# Side-chain changes in a minibinder against a Halanaerobiales DNA repair protein

The target was a DNA repair protein from Halanaerobiales, possibly a single domain of it.

Target sequence: MIIKQSILQFEIGENLSLNYGHYLRGYFANRFSEVLFHNHLQDGKLRYGYPLIQYKIVEGKPIVIGLNEGADLLGKYFLDLTELVLRNKVYKGFEKKLEVKNIKIKTTSTMKYCYQFLSPWVALNQKNYHIYLQNKNSMHFNEKEFLQRLLVGNILSFAKSIGWWVESQIFILPEVRQVMVNFKGQKLIGFVGHFYSNVALPDLIGLGNSSARGFGTIKRKVRI

Starting binder sequence: SSELVKMVRNMIENFKYLTEEDRRELREALRKYEETGDKSYIIYVLKKLIEKVKNGVSFAKGDDVEDDEEDKAILIEVLLSLIRQVLEQ

The predicted pose of the binder on its target:
Amino acid sequence: MIIKQSILQFEIGENLSLNYGHYLRGYFANRFSEVLFHNHLQDGKLRYGYPLIQYKIVEGKPIVIGLNEGADLLGKYFLDLTELVLRNKVYKGFEKKLEVKNIKIKTTSTMKYCYQFLSPWVALNQKNYHIYLQNKNSMHFNEKEFLQRLLVGNILSFAKSIGWWVESQIFILPEVRQVMVNFKGQKLIGFVGHFYSNVALPDLIGLGNSSARGFGTIKRKVRI
Amino acid sequence: SSELVKMVRNMIENFKYLTEEDRRELREALRKYEETGDKSYIIYVLKKLIEKVKNGVSFAKGDDVEDDEEDKAILIEVLLSLIRQVLEQ
């Protein structure tokens, strides 16, 4: 499977915290009417599925990624993006860069890939959060297998969004630790670290909840 | 544990560094682990897989057509992580 990815990066002259992914999304969603920017259909219903446009802060820098149709939309508006208004602060006169790639998405016979989380992976929804808290100290609870299954589900959601039917088994081996994440004034459980997989995934996509706002962003780990 | 066994079985069948004799031996050891729950069998399998990856021993039914030192390093990290997972059970 081959997909198109756009990576839109801004050099605004200061480092932004992870929470600015929310404000970056707010700016784009208010400025552009296309559904992919905000995932609301014209009738007000949510667009189901994995976000084809995602808003991130990576190493303090605002970055927007687009996949397939989302990549095309970022290309369409690239030259028009001369101003950002984030949390009522206006940024102008910045340099911007748009990179466009074709990426081969595949499974391999063995685990050949190591991915680092550049931002906390918010693995737990409301239901899974309660299950995790109730069971994580039980002698019958295998935390690693629980997180593995959630991460497989996140990758399958991505695969569905790009029209990729995965017929081979997905293997995941998480090497993560729990952290507390502050999001919109609430403390959430997140996970940081890395995982191994037999799936070739694009750099800078998000996995898990709030991935469109910059959580769970992955990058293939360069060793040595 | 069933995910662990699936991963290990996949490695036995697909590692380039195993002969068919190796695969037969490791399948049997994995089966004994499944039957008994005795961790010593799966630890033996994982250690043997590490040995085969490190030594670059012959491939079943094929030539090594590329240098994959990066792939070897990742496989060793995975196998060590699986050993740790078994020992923590």
């Amino acid at each position: 499977m081959i997909i198109k990815q756009s990576i839109l990066q801004f050099e605004i002259g200061e480092n932004l915290s992870l929470n600015y992914g929310h404000y970056l999304r707010g700016y784009f969603a208010n400025r552009f009417s296309e559904v992919l920017f905000h995932n609301h259909l014209q009738d007000g219903k949510l667009r189901y599925g994995y976000p084809l446009i995602q808003y991130k802060i990576v190493e303090g820098k605002p970055i927007v990624i687009g996949l397939n149709e989302g990549a095309d939309l970022l290309g369409k508006y690239f030259l028009d993006l001369t101003e950002l208004v984030l949390r009522n602060k206006v940024y102008k006169g910045f340099e911007k860069k748009l990179e466009v790639k074709n990426i081969k998405i595949k499974t391999t016979s063995t685990m050949k890939y190591c991915y680092q989380f550049l931002s906390p992976w918010v693995a737990l929804n409301q239901k899974n959060y309660h299950i995790y808290l109730q069971n994580k100290n039980s002698m019958h609870f295998n935390e690693k297998e629980f997180l593995q299954r959630l991460l497989v589900g996140n990758i399958l959601s991505f695969a569905k969004s790009i029209g990729w039917w995965v017929e081979s088994q997905i293997f995941i081996l998480p090497e993560v630790r729990q952290v507390m994440v502050n999001f919109k004034g609430q403390k959430l459980i997140g996970f940081v670290g890395h995982f191994y997989s037999n799936v070739a995934l694009p750099d800078l996509i998000g996995l898990g909840n709030s991935s469109a706002r910059g959580f769970g962003t992955i990058k293939r780990k360069v060793r040595i | 544990s069933s995910e662990l066994v699936k991963m290990v079985r996949n490695m036995i069948e697909n590692f380039k560094y195993l002969t068919e004799e190796d695969r037969r031996e490791l399948r049997e050891a994995l089966r004994k682990y499944e039957e008994t729950g005795d961790k010593s069998y799966i630890i033996y399998v994982l250690k043997k897989l590490i040995e085969k990856v490190k030594n670059g021993v012959s491939f079943a039914k094929g030539d090594d057509v590329e240098d994959d030192e990066e792939d070897k390093a990742i496989l060793i990290e995975v196998l060590l992580s699986l050993i740790r997972q078994v020992l923590e059970q």

All structures and binding effects described here were computed, and none were measured.

## 1. M7I+K52R+E77N

Predicted affinity for the M7I+K52R+E77N variant went down sharply, and no reliable complex emerged. Binder Met7, in helix 1, had rested against target Met111 and Phe171, while Lys52 had no stable contact. Binder Glu77, in helix 4, had packed against and hydrogen-bonded to target Tyr196, which the shorter asparagine may have struggled to reach. The starting design remained the running best.

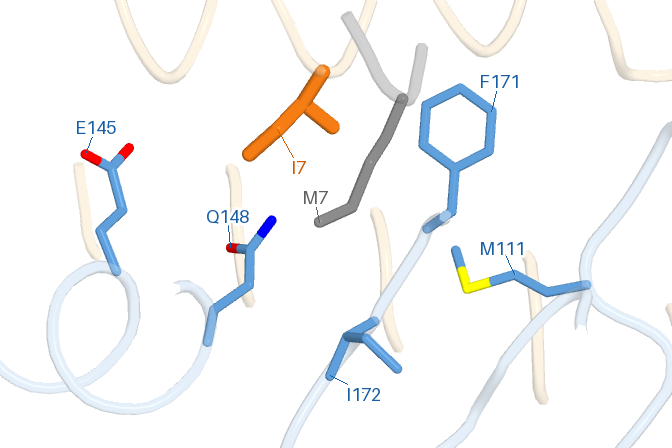
M7I overlaid on the earlier pose near target Met111 and Phe171, with the old side chain gray, the new one orange and target residues blue. The close-ups each come from a single predicted structure, whose polar contacts are dashed; a bond that most other predictions lack is treated as absent in the text.

## 2. S1T+L75I+R84V

S1T+L75I+R84V counted as a heavy loss for predicted binding, with no dependable placement on the target. Binder Ser1 had made a backbone hydrogen bond to target Glu145, and Leu75 had grazed target Thr110 and Met111. Valine could not reproduce the salt bridge from binder Arg84 to target Glu175, a plausible but unisolated cause. The changes were dropped.

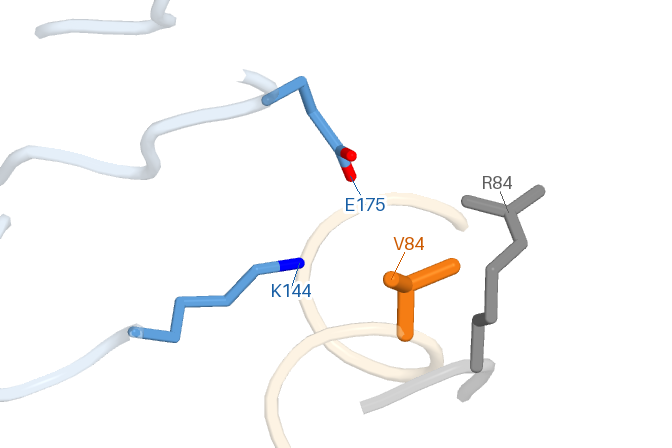
R84V overlaid on the earlier pose beside target Lys144 and Glu175.

## 3. E3M+M7I+S81I

For the E3M+M7I+S81I variant, predicted affinity relative to the running best rose. Binder Met3 still lay against target Glu145 and Gln148, losing the hydrogen bond to Gln148 but gaining a backbone one to Glu145. Binder Ile7 kept methionine's partners, suggesting that M7I alone did not explain step 1. In helix 4, Ile81 gave up serine's hydrogen bond to target Glu175 and packed against Leu173, Glu175 and Tyr196.

Greater nonpolar coverage, and removal of a negative charge beside target Glu145, may have outweighed the new proximity of binder Arg84 to the like-charged target Lys144. This variant became the running best.

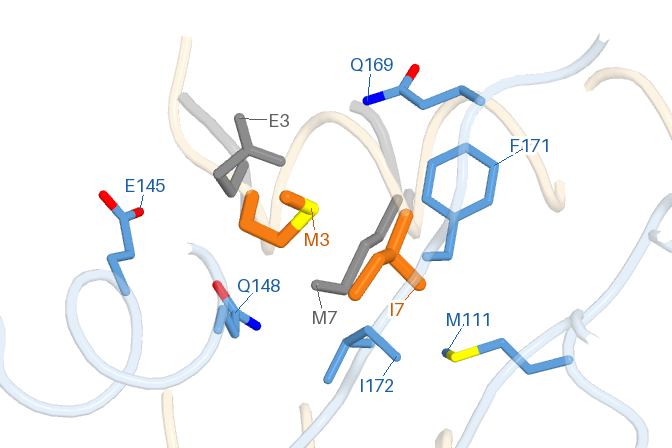
E3M and M7I near target Met111, Glu145, Gln148 and Phe171.

## 4. M3Y+N14D+F15Y

The M3Y+N14D+F15Y variant's modelled grip was about as tight as before. Binder Tyr3 retained methionine's contacts, reached target Ile172, and hydrogen-bonded to its backbone and to Gln148. However, binder Asp14 only brushed target Ser109, where asparagine had packed, and Tyr15 lost phenylalanine's contact with target Thr110. Gains and losses may have cancelled, and the running best stood.

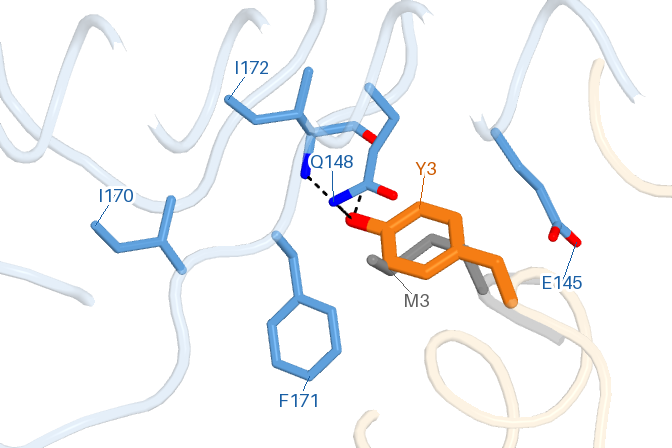
M3Y beside target Glu145, Gln148 and Ile172.

## 5. M3R+E66K+E77S

What M3R+E66K+E77S produced was much weaker predicted binding, without a credible bound arrangement. Arginine put a charge where binder Met3 had packed against target Glu145 and Gln148, while binder Glu66 had no lasting contact to lose. As in step 1, shortening binder Glu77 may have sacrificed its hold on target Tyr196. Nothing was retained.

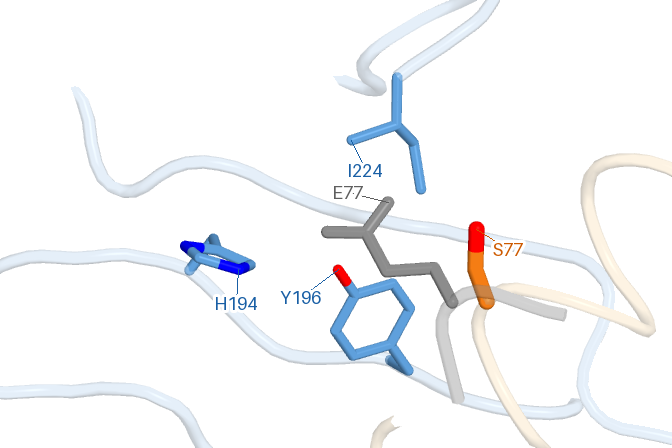
E77S overlaid on the earlier pose near target His194 and Tyr196.

## 6. N14T+V78T+R84G

The N14T+V78T+R84G variant was expected to leave the binder far less able to bind, and its position was unresolved. Binder Asn14 had contacted target Ser109. Binder Val78 had nestled among target Met111, Leu173 and Tyr196, a nonpolar patch probably ill suited to threonine's hydroxyl. Glycine removed the side chain that bridged to target Glu175 and may also have destabilized helix 4. The running best was unchanged.

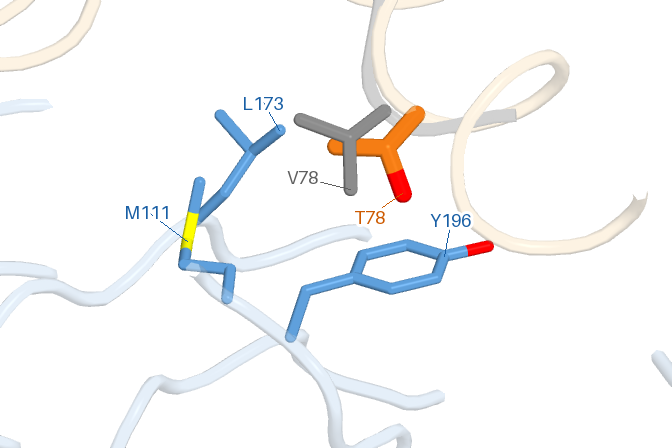
V78T overlaid on the earlier pose among target Met111, Leu173 and Tyr196.

## 7. M11E+F15N+D67E

Predicted affinity for the M11E+F15N+D67E variant went up. Binder Met11 had only skimmed target Met111, whereas Glu11 hydrogen-bonded to target Thr110, plausibly a good match for this polar loop residue. Binder Asn15 abandoned phenylalanine's contact with Thr110, and Glu67 came into faint contact with target Lys112. Elsewhere, binder Met3 traded target Glu145 for Phe171, and Asn14 lost its packing on target Ser109. The changes were carried forward together, their separate contributions unknown.

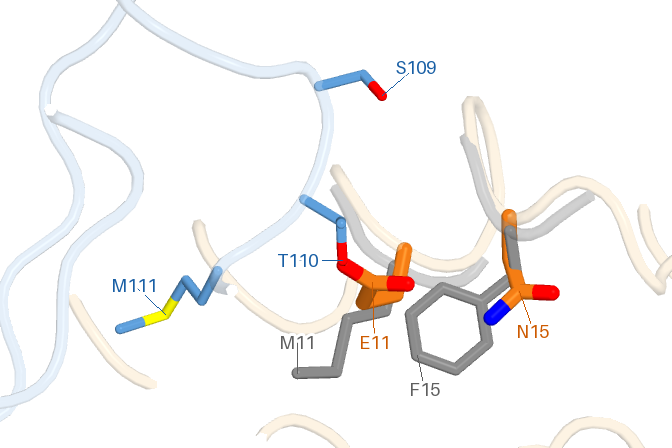
M11E and F15N beside target Ser109, Thr110 and Met111.

## 8. V8I+F59P+I83V

V8I+F59P+I83V was roughly neutral for predicted binding. None of these binder positions touched the target consistently before or afterward, which fitted the outcome. The changes were not adopted.

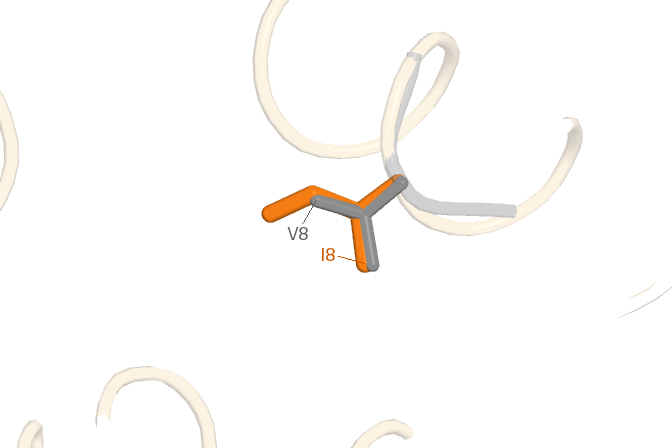
V8I, with no target residue close enough to be drawn.

## 9. K6R+E70S+V78S

For the K6R+E70S+V78S variant, computed affinity fell far below the running best, and the complex could not be modelled with confidence. Binder Lys6 had lightly touched target Gln169 and Phe171, and Glu70 had leaned on target Val222. Echoing step 6, serine at binder position 78 put a hydroxyl into the nonpolar patch, probably underfilling it as well. The variant was discarded.

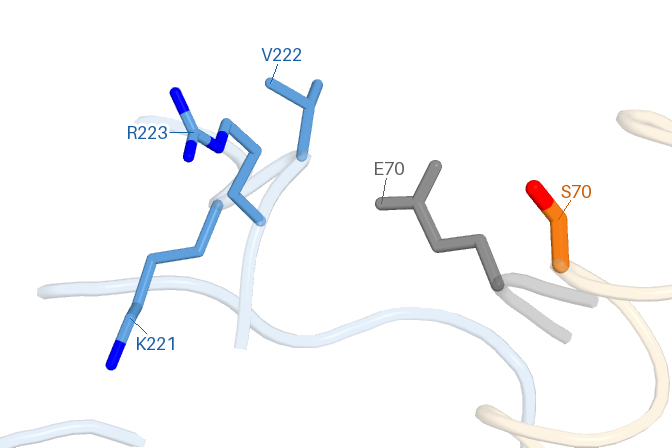
E70S overlaid on the earlier pose near target Lys221, Val222 and Arg223.

## 10. I7F+V57E+L80K

The I7F+V57E+L80K variant's predicted grip was tighter than before. Binder Phe7 met target Met111 and Phe171, as isoleucine had, and its larger ring may have covered them more fully. Binder Met3 additionally reached target Ile172. Positions 57 and 80 of the binder stayed clear of the target, although their new charges could have acted indirectly. This variant became the running best.

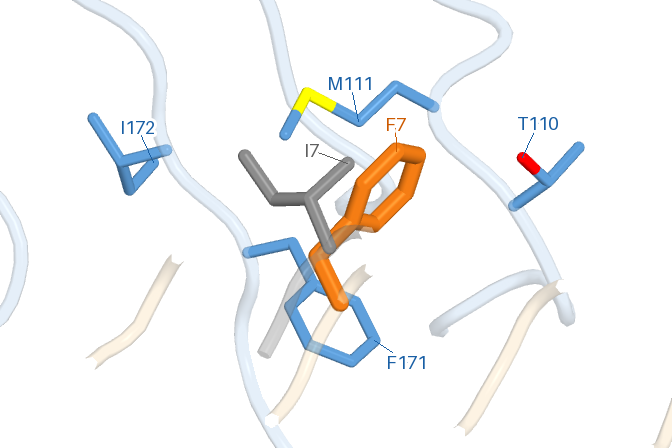
I7F beside target Met111 and Phe171.

## 11. I74Y+L75T+E77M

What I74Y+L75T+E77M produced was far weaker modelled binding. Binder Tyr74 kept isoleucine's contacts with target Lys112 and Tyr196, added Met111 and Arg223, and hydrogen-bonded to the backbone of Tyr113 and Cys114. Binder Thr75 lost leucine's marginal contacts, while Met77 packed on target Tyr196 as glutamate had.

Along helix 4, binder Gln85 gained hydrogen bonds to target Pro174 and Glu175, but Asp71 lost its packing on target Lys112, Val78 left target Leu173, and Glu88 lost its salt bridge to target Lys144. The bulky tyrosine may have displaced the helix. The changes were set aside.

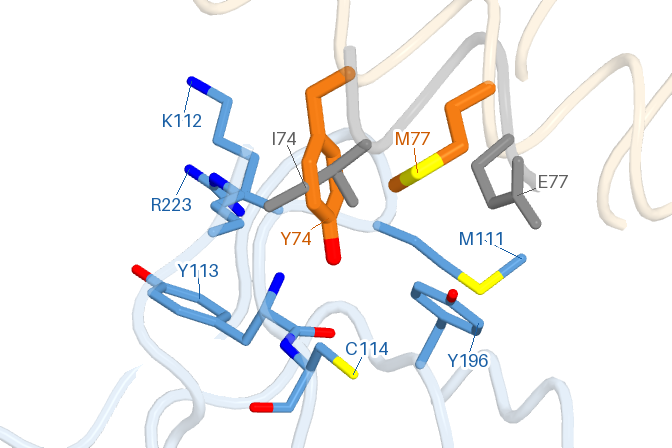
I74Y and E77M near target Lys112, Tyr113, Cys114 and Tyr196.

## 12. K6L+E11A+I74F

The K6L+E11A+I74F variant was predicted to leave the binder much less able to bind, with no trustworthy pose. Binder Lys6 had been peripheral, but alanine could not supply Glu11's hydrogen bond to target Thr110. As in step 11, a ring at binder position 74 may have crowded target Lys112 and Tyr196. The running best stood.

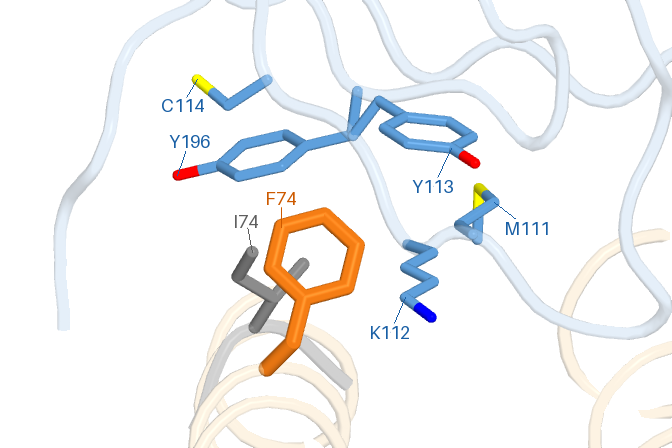
I74F near target Met111, Lys112 and Tyr196.

## 13. K6L+F7I+D71W

Predicted affinity for the K6L+F7I+D71W variant went down. Binder Leu6 packed on target Phe171, which lysine had only grazed, and Ile7 retained phenylalanine's partners. Binder Trp71 still touched target Lys112 but lacked aspartate's salt bridge. The bridge from binder Glu88 to target Lys144 also disappeared, as did Met3's contact with target Ile172. Lost charge pairing and the smaller residue at position 7 were both plausible causes, and the variant was dropped.

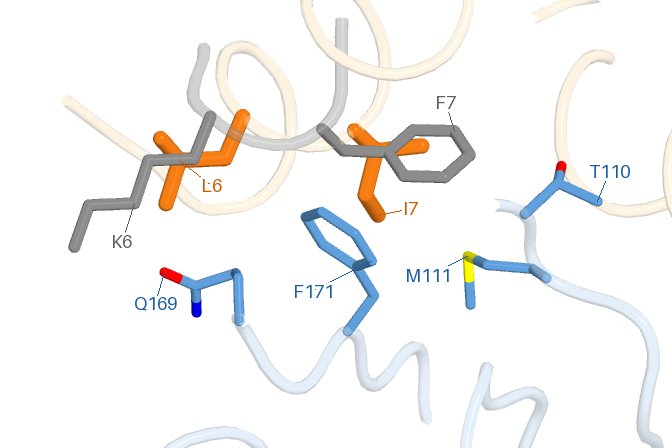
F7I and K6L near target Met111, Gln169 and Phe171.

## 14. K6M+L82Q+Q85Y

K6M+L82Q+Q85Y amounted to a large loss in predicted binding. Binder Met6 settled against target Gln169, and Tyr85 preserved glutamine's packing on target Lys144. Binder Gln82 scarcely reached target Leu173, suggesting that a polar amide replaced leucine poorly there. Helix 1 contacts also shifted: Met3 exchanged target Phe171 and Ile172 for Glu145 and Leu173, Phe7 left target Met111, and Asn14 regained target Ser109. Nothing was carried forward.

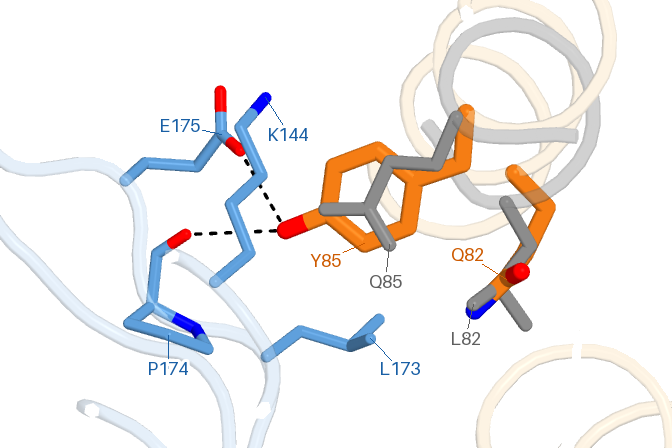
Q85Y and L82Q near target Lys144 and Leu173.

## 15. M3Q+F7G+L75I

For the M3Q+F7G+L75I variant, predicted affinity relative to the running best fell steeply. Binder Gln3 kept target Gln148 but lost Phe171 and Ile172, while Gly7 lost target Met111 and hardly touched Phe171. Binder Ile75 remained marginal, like leucine. Binder Asn14 regained target Ser109, but Glu11's hydrogen bond to target Thr110 gave way to packing, and Glu88's salt bridge vanished. Uncovering the nonpolar surface around target Phe171 was a likely cost. The changes were not kept.

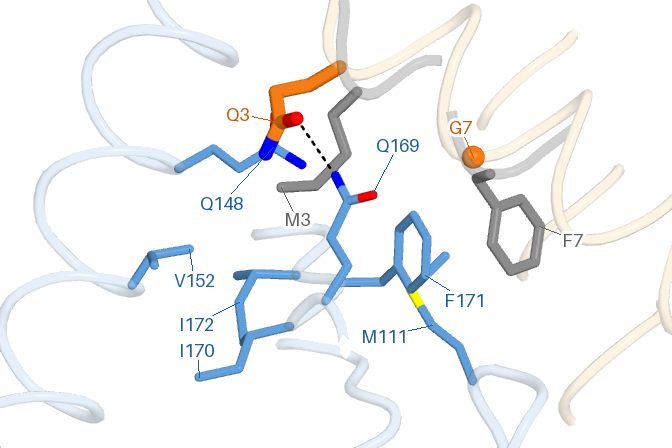
M3Q and F7G near target Met111, Gln148, Phe171 and Ile172.

## Final design and target preferences

The best design came from step 10 and differed from the start by E3M+M7F+M11E+F15N+V57E+D67E+L80K+S81I. It was predicted to bind far better than the starting design, through a confidently modelled interface.

Final binder sequence: SSMLVKFVRNEIENNKYLTEEDRRELREALRKYEETGDKSYIIYVLKKLIEKVKNGESFAKGDDVEEDEEDKAILIEVLKILIRQVLEQ

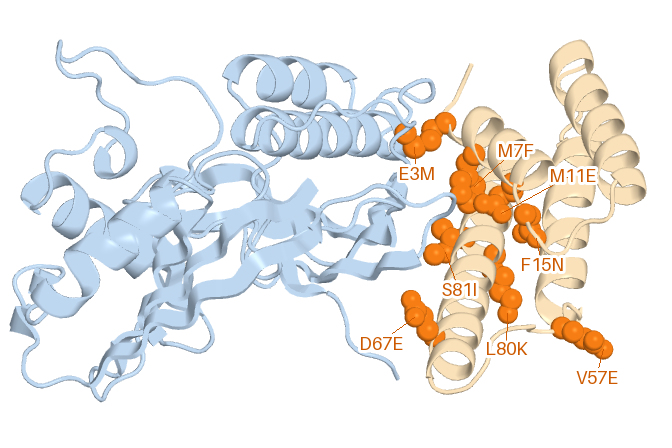
The final complex, with the target pale blue, the binder pale orange and side chains differing from the start as orange spheres.

Because changes came in groups, preferences at single positions were inferences. The predictions favored nonpolar coverage of target Met111, Phe171, Ile172, Leu173 and Tyr196. Helix 1 supplied it through large side chains, Met3 and Phe7, and helix 4 through aliphatic Ile74, Val78, Ile81 and Leu82.

Around this core, the favored design paired binder Asp71 with target Lys112, Arg84 with target Glu175, and Glu88 with target Lys144. Binder Asn10 and Glu11 hydrogen-bonded to the target's Ser109 backbone and Thr110, respectively, while Glu77 and Gln85 packed on target Tyr196 and Lys144.

The predictions disfavored variants with glycine at binder position 7, aromatic rings at 74, or polar residues at 78 or 82, as well as those replacing Asp71, Glu77 or Arg84. Overall, they favored a closely fitted nonpolar core edged by complementary charges, with no more bulk than each site could accommodate.